A serine in a loop sits at the heart of this site on the sulfur carrier subunit of bacterial molybdopterin synthase. The binder is a nanobody, numbered sequentially along its chain, as is the target. All structures and binding effects described here are computed predictions, not measurements.

Target: MTTHGGMLTVRLVLFAQYRELLGDRERSVEVSEGTTPRALLARLSAGNSRLEALQAVVRFLVNSEFVSGEEPLQEGDELAFVPPVAGG

Starting nanobody: QVQLVESGGGLVQAGDSLRLSCAASGRSLSNFLMGWFRQAPGKERERVASINWSRGRTDYADSVKGRFTISRDNAKRTLYLQMNTLKPEDTAVYYCAASSILYGSYWGQGTQVTVSS

A model of the two together, with the target as the first chain:
Amino acid sequence: MTTHGGMLTVRLVLFAQYRELLGDRERSVEVSEGTTPRALLARLSAGNSRLEALQAVVRFLVNSEFVSGEEPLQEGDELAFVPPVAGG
Amino acid sequence: QVQLVESGGGLVQAGDSLRLSCAASGRSLSNFLMGWFRQAPGKERERVASINWSRGRTDYADSVKGRFTISRDNAKRTLYLQMNTLKPEDTAVYYCAASSILYGSYWGQGTQVTVSS
């Protein structure tokens, strides 16, 4: 099917500090074609200093595979932001 | 839920080939990372190979690179492991596994592969 002006739907799964700060355990997010996990996180973090601070240490899971966060998302991907374990 | 059933194990001679199959039933696999693991007696379970179901991207343990090939057939909902040039150290119970961020991990019952010298 033709996409709507290059928009994709991604399933975002939220753990730990991300679940606390963004709300739901999961949500569907529409992003433009070419959007990377890192770019999506940056958009979601804008205006929230705690989320912005986490960006430096985050890891990304796409479809249960750890990825760099620099490759474009695809239609239907499951994406999670994996924060560092709580400080010790 | 996802249910996984392995088949194709057996007793073979060193140098032989075997093909393992893993039939999956239940929910869609489109967001799953699928893989084969093995466990020899007295050893920890180790990852042998994995394949991202939707993208087809594969990864292999160093010990099997060049000898084993993971693949899948989407229409049959089946994961395969082609094992060539088998060695006695490949002797183990081989497990099929599936993982999704949202739904967790699922494991098959295992199939025995025994490679005699």
């Amino acid at each position: 099917m033709t996409t709507h002006g290059g928009m994709l739907t991604v399933r975002l799964v939220l753990f730990a500090q991300y679940r606390e700060l963004l709300g739901d355990r999961e949500r569907s997010v529409e992003v433009s074609e070419g959007t990377t996990p890192r770019a999506l996180l940056a958009r979601l973090s804008a205006g929230n200093s705690r989320l912005e601070a986490l960006q430096a240490v985050v890891r990304f899971l796409v479809n249960s595979e750890f990825v760099s966060g620099e490759e474009p998302l695809q239609e239907g991907d499951e994406l999670a932001f994996v924060p560092p374990v709580a400080g010790g | 839920q996802v249910q996984l059933v392995e088949s194709g194990g057996g007793l073979v001679q060193a140098g032989d080939s075997l093909r393992l199959s893993c039939a999956a039933s239940g929910r869609s696999l489109s967001n799953f990372l699928m893989g084969w693991f093995r466990q020899a007696p007295g050893k920890e379970r180790e990852r042998v190979a994995s394949i991202n179901w939707s993208r087809g991207r594969t990864d292999y343990a160093d010990s099997v690179k060049g000898r084993f090939t993971i693949s899948r057939d989407n229409a049959k909902r089946t994961l395969y492991l082609q094992m060539n040039t088998l060695k006695p150290e490949d002797t183990a119970v081989y497990y099929c596994a599936a993982s999704s961020i949202l739904y967790g991990s699922y494991w098959g019952q295992g199939t025995q592969v025994t490679v005699s010298s």

That serine, the target's S64, meets binder residues L33, S99, S100 and I101. Around it, the target offers a hydrophobic patch (V13, F15, L61, A80), the polar N63 and several acids, including E65, D77 and E78.

## Mutant 1

What happens with R to L at position 55, in CDR2, and L to H at position 102, in CDR3?

Result: The mutant ranks far lower than the start, with no reliable pose. Binder R55 ordinarily lies against the target's Q74 and forms a salt bridge with D77, which uncharged leucine cannot do. L102 only grazes the target, but either edit could be responsible.

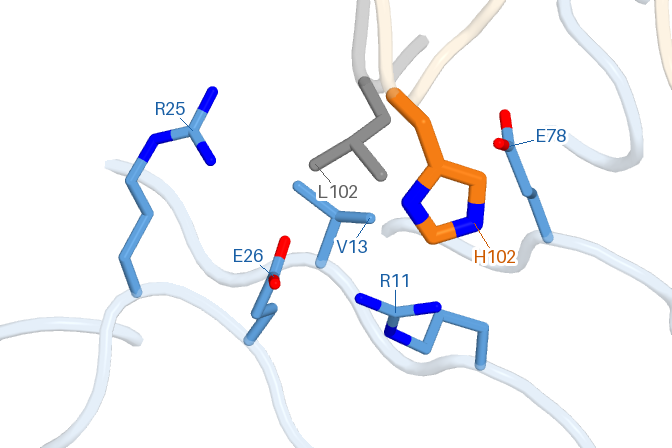
L to H at position 102 near target R11, V13 and E78, with the old side chain gray, the new one orange and the target blue. In every panel, a dashed line is a polar contact in that particular model; the text goes by what most predictions agree on, which may be fewer bonds.

## Mutant 2

How do N to E at position 31, in CDR1, and L to Y at position 102 fare?

Result: The predicted effect is strongly negative, and the pose is uncertain. Binder N31 hydrogen-bonds to the target's N63 and G76 backbone while resting on E78. Glutamate gives up the amide donor and may repel E78, and tyrosine adds bulk at 102.

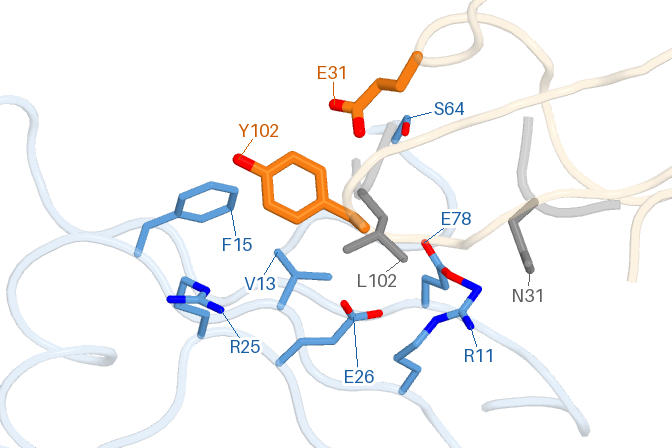
L to Y at position 102 and N to E at position 31, with target V13, S64 and E78.

## Mutant 3

What follows from R to Y at position 57, in CDR2, and I to L at position 101, in CDR3?

Result: This pair ranks much lower and yields no dependable complex. Tyrosine cannot reproduce R57's salt bridge with the target's E65. Binder I101 fits against the hydrophobic patch, where leucine would be equally greasy but differently branched, so shape may matter too.

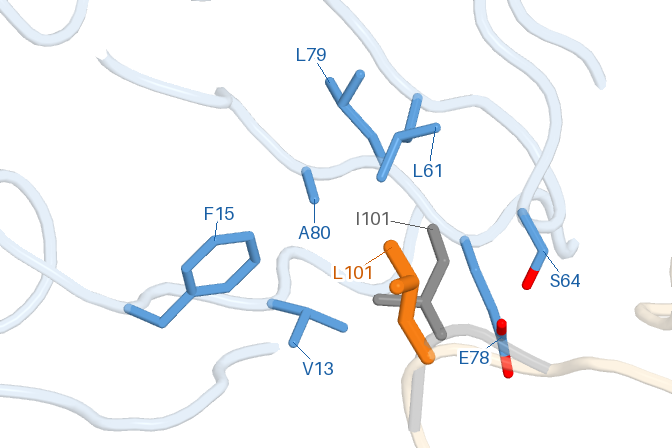
I to L at position 101, with target V13, F15, L61 and A80.

## Mutant 4

Where do S to F at position 30, in CDR1, and Y to H at position 103, in CDR3, leave the design?

Result: It ranks higher and becomes the running best, carrying both edits forward. Binder S30 has no stable contact, whereas F30 rests on the target's G76. Glycine has no side chain, which plausibly lets a flat ring lie against the backbone. Y103 only brushes the target's E78, and H103 makes no lasting contact.

Elsewhere, binder N31 gains packing against the target's N63, and L102 settles onto V13 and E78, although S100 loses its hydrogen bond to E78. The separate shares of the two edits are unknown.

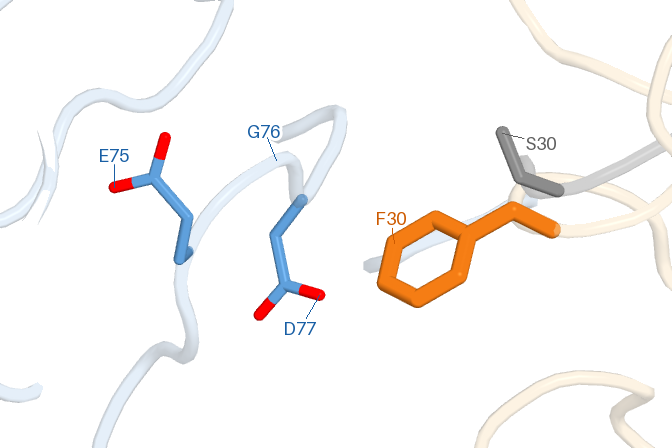
S to F at position 30, with target E75, G76 and D77.

## Mutant 5

What comes of L to Y at position 33, in CDR1, and L to N at position 102?

Result: The mutant ranks far below the running best, and its placement is unresolved. Binder L33 sits against the target's S64, where tyrosine may be too large. Asparagine at 102 offers a polar amide where leucine covers the target's nonpolar V13.

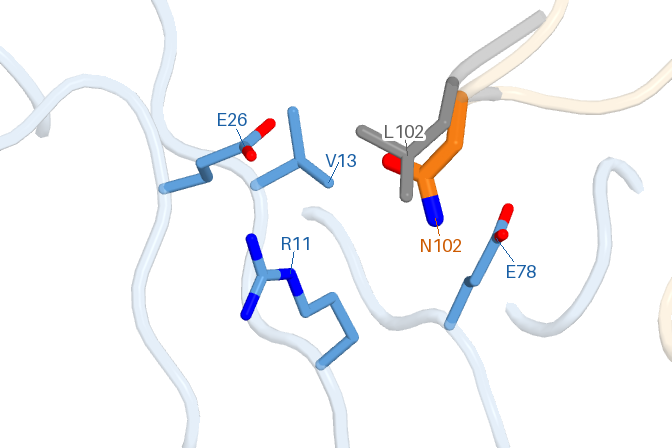
L to N at position 102, with target R11, V13, E26 and E78.

## Mutant 6

How does the design respond to F to H at position 30 and R to T at position 55?

Result: A large negative effect is predicted, with no trustworthy pose. Histidine puts a smaller, more polar ring where F30 meets the target's G76. Threonine has neither the length nor the charge that R55 brings to the target's Q74 and D77.

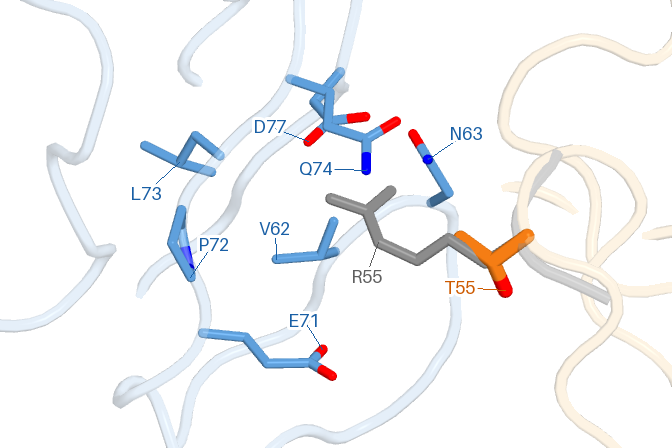
R to T at position 55, with target P72, Q74 and D77.

## Mutant 7

What do N to T at position 31 and I to V at position 101 do?

Result: The mutant ranks lower. Binder T31 still touches the target's N63 and E78 and adds a backbone hydrogen bond to S64, but asparagine's bonds to N63 and G76 are gone. V101, one carbon shorter than isoleucine, keeps the target's V13, F15, L61 and S64 but no longer packs against E78, L79 or A80. Both losses probably count.

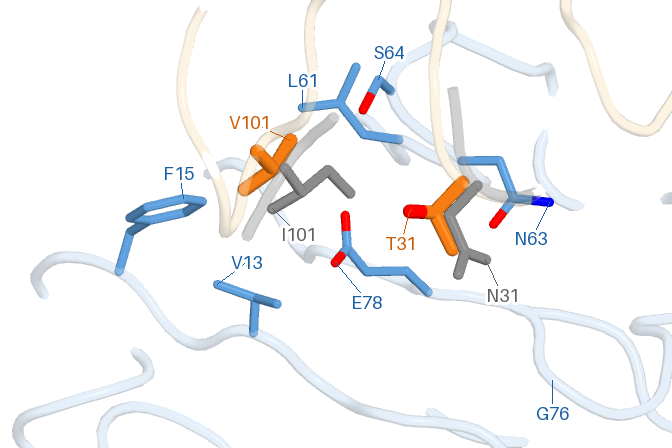
I to V at position 101 and N to T at position 31, with target V13, F15, L61 and N63.

## Mutant 8

What is the effect of R to A at position 55 with S to A at position 100, in CDR3?

Result: It is predicted to be sharply negative, and no clear binding pose emerges. A55 has only a methyl group to offer the target's Q74 and D77. Binder S100 just skims the target's S64 and E78, so the missing arginine is the likelier cause.

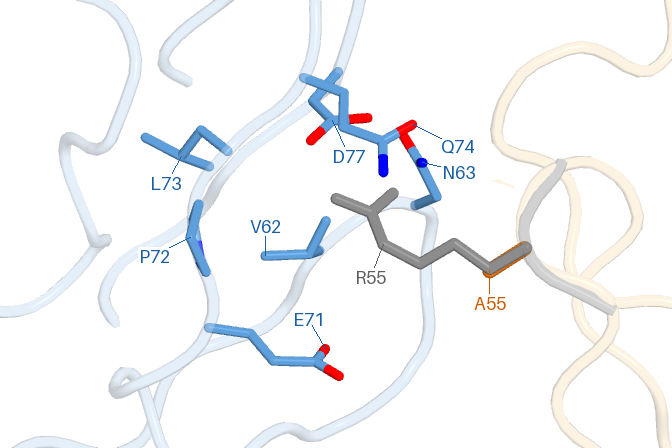
R to A at position 55, with target P72, Q74 and D77.

## Mutant 9

How do F to S at position 30 and L to H at position 33 compare with the running best?

Result: They rank far lower. Binder S30 gives up the contact with the target's G76 and only grazes N63. H33 touches both S64 and E65 on the target, but N63 loses its packing with binder N31 and its hydrogen bond with binder S54. An added contact can come with losses nearby.

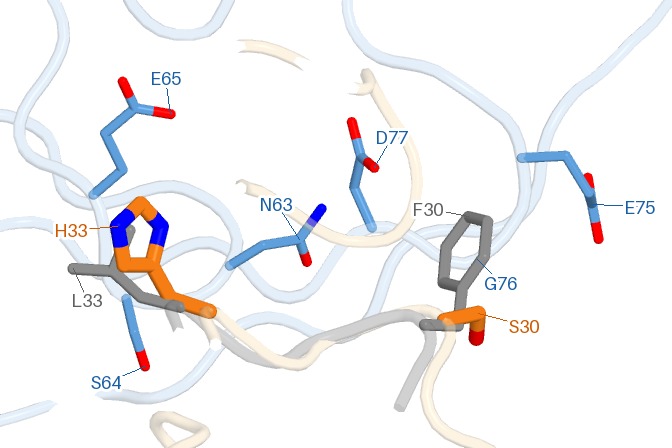
L to H at position 33 and F to S at position 30, with target N63, S64, E65 and G76.

## Mutant 10

What about F to D at position 30 and L to Q at position 102?

Result: This mutant also ranks much lower, and the complex cannot be placed reliably. Aspartate replaces the ring on the target's G76 with a negative charge near D77. Glutamine is probably a poorer partner than leucine for the target's V13.

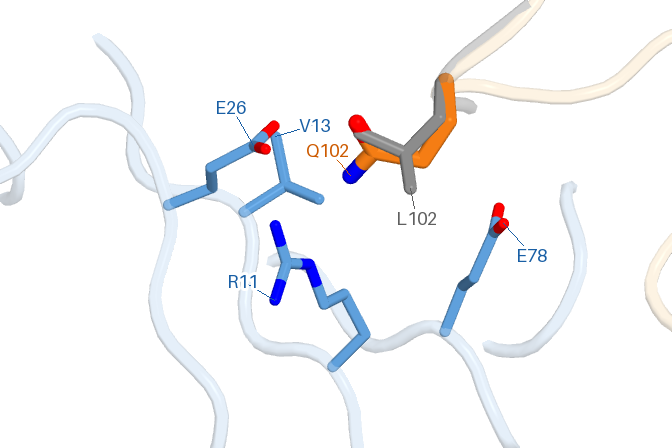
L to Q at position 102, with target R11, V13, E26 and E78.

## Mutant 11

What happens with L to G at position 33 and S to Y at position 100?

Result: The predicted effect is large and negative, leaving the pose in doubt. Glycine removes the side chain that leans on the target's S64. Tyrosine may crowd the space by the target's S64 and E78, which the small S100 hardly touches.

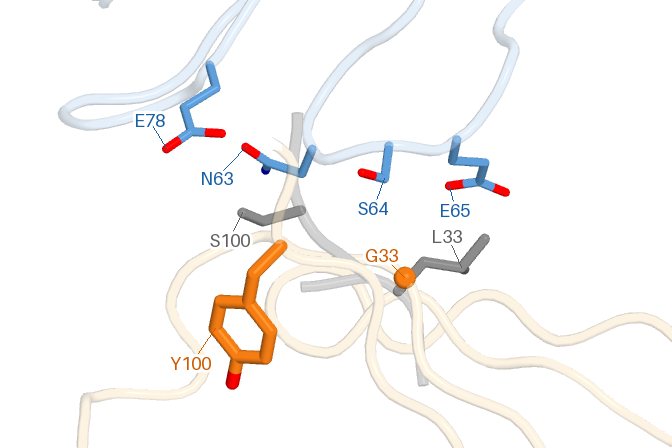
L to G at position 33 and S to Y at position 100, with target S64, E65 and E78.

## Mutant 12

Where do N to H at position 31 and S to T at position 100 rank?

Result: Far lower, without a convincing pose. Histidine can form hydrogen bonds, but its ring may not match N31's geometry between the target's N63 and G76. Threonine adds a branch next to binder I101, which might also disturb the fit.

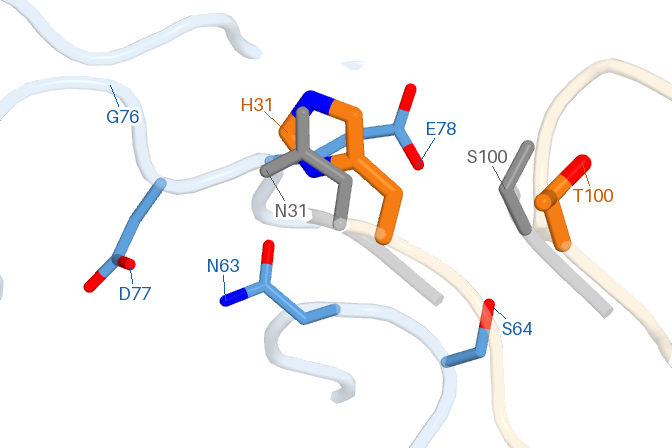
N to H at position 31 and S to T at position 100, with target N63, G76 and E78.

## Mutant 13

How does F to S at position 30 fare alongside L to Q at position 33?

Result: The predicted effect is negative. Binder S30 again leaves the target's G76, while Q33 lies against S64 and E65. Binder N52 gains a hydrogen bond to the target's N63 backbone. This mutant differs from mutant 9 only at position 33 and falls less far, suggesting that flexible glutamine fits there more easily than a histidine ring.

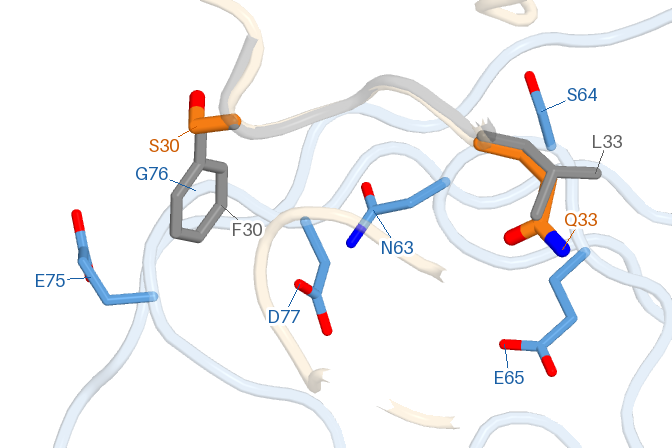
L to Q at position 33 and F to S at position 30, with target S64, E65 and G76.

## Mutant 14

What follows from F to Y at position 32, in CDR1, and R to Q at position 55?

Result: The design ranks much lower and has no settled pose. Binder F32 makes only glancing contact with the target's N63, so the contacts say little about an added hydroxyl. Q55 is polar but neutral and cannot form a salt bridge with the target's D77.

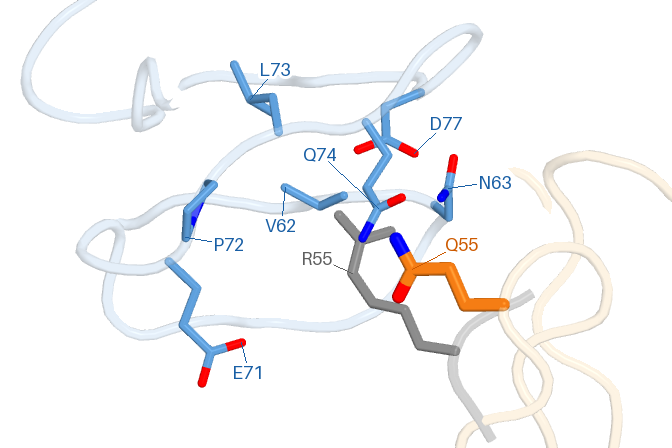
R to Q at position 55, with target P72, Q74 and D77.

## Mutant 15

What comes of N to E at position 31 and N to L at position 52, in CDR2?

Result: A strongly negative effect is predicted, and the binder's position is uncertain. E31 again brings an acid toward the target's E78. Leucine cannot make N52's hydrogen bond to the target's E65, and would put a nonpolar group beside that charge.

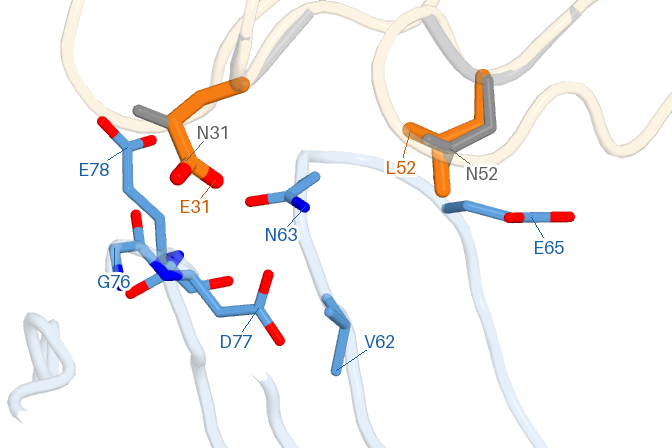
N to E at position 31 and N to L at position 52, with target N63, E65 and E78.

## Mutant 16

How do F to W at position 32 and R to K at position 55 fare?

Result: The mutant ranks far lower. Binder K55 keeps the salt bridge with the target's D77 but loses the packing on Q74, and W32 finds no stable contact. Binder N31 loses its bond to the target's N63 and its packing on E78, while N52 lets go of E65.

New contacts from binder S100, I101 and L102, to the target's E78, N63 and E26 respectively, do not compensate. Charge alone may be insufficient at 55, though tryptophan could also cause the shift.

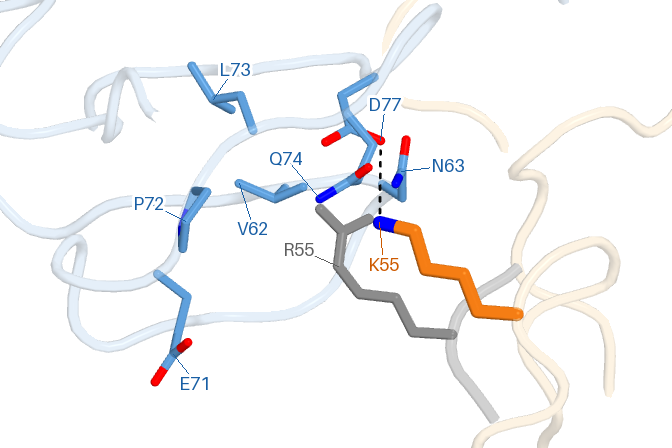
R to K at position 55, with target P72, Q74 and D77.

## Mutant 17

What do R to F at position 55 and I to W at position 101 do?

Result: Their predicted effect is heavily negative, with no credible pose. Phenylalanine cannot pair with the charge on the target's D77. Tryptophan is hydrophobic but probably too large for the space I101 fills among the target's V13, F15 and L61.

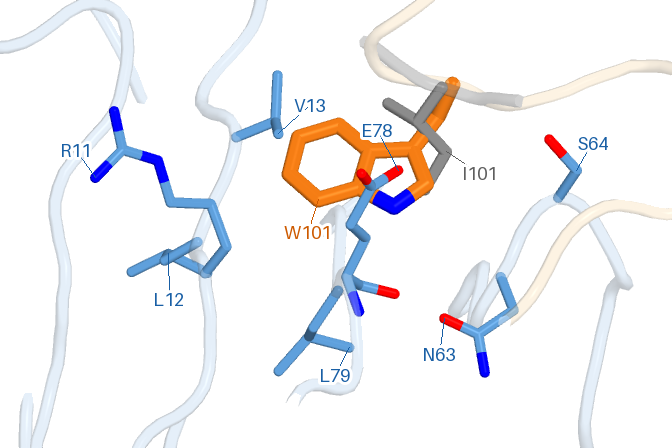
I to W at position 101, with target V13, S64, E78 and L79.

## Mutant 18

What happens with N to S at position 52 and S to F at position 99, in CDR3?

Result: The mutant ranks higher, and both edits join the running best. Binder S52 only brushes the target's E65, giving up asparagine's hydrogen bond. F99 keeps serine's backbone hydrogen bond to the target's S64, a bond that needs no particular side chain. These contacts do not explain the gain, and neither edit is tested alone.

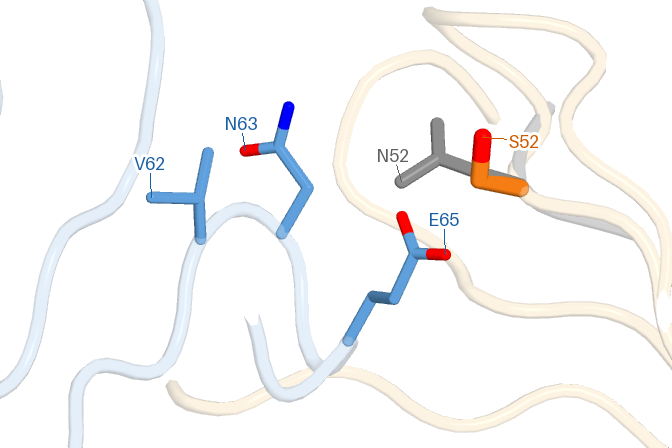
N to S at position 52, with target V62, N63 and E65.

## The overall best

Mutant 18 is the overall best, carrying F30, S52, F99 and H103. It ranks far higher than the start, and its predicted interface is moderately confident.

Final nanobody: QVQLVESGGGLVQAGDSLRLSCAASGRSLFNFLMGWFRQAPGKERERVASISWSRGRTDYADSVKGRFTISRDNAKRTLYLQMNTLKPEDTAVYYCAAFSILHGSYWGQGTQVTVSS

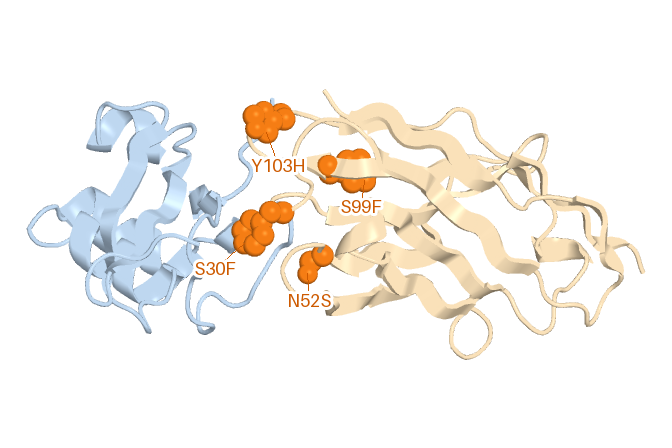
The final complex, with the target pale blue, the binder pale orange and side chains that differ from the start as orange spheres.

## What this target wants

Every mutant carries two edits, so preferences at single positions are inferences. The predictions favor a CDR3 whose backbone hydrogen-bonds to the target's S64 through positions 99 to 101. They favor a small serine at 100, isoleucine at 101 to fill the target's hydrophobic patch, and leucine at 102 against its V13 and E78.

In CDR1, they favor phenylalanine at 30 over the target's G76, asparagine at 31 bonding to its N63 and G76, and leucine at 33 against its S64 and E65. In CDR2, arginines suit the acidic surface. In the final model, binder R55 pairs with the target's D77, lies on Q74 and bonds to the P72 backbone, while R57 pairs with E65 and E71. Binder S54 adds a hydrogen bond to the target's N63.

The predictions argue against replacing either arginine, placing acids at 30 or 31, putting polar residues at 102, or changing the size or branching at 101.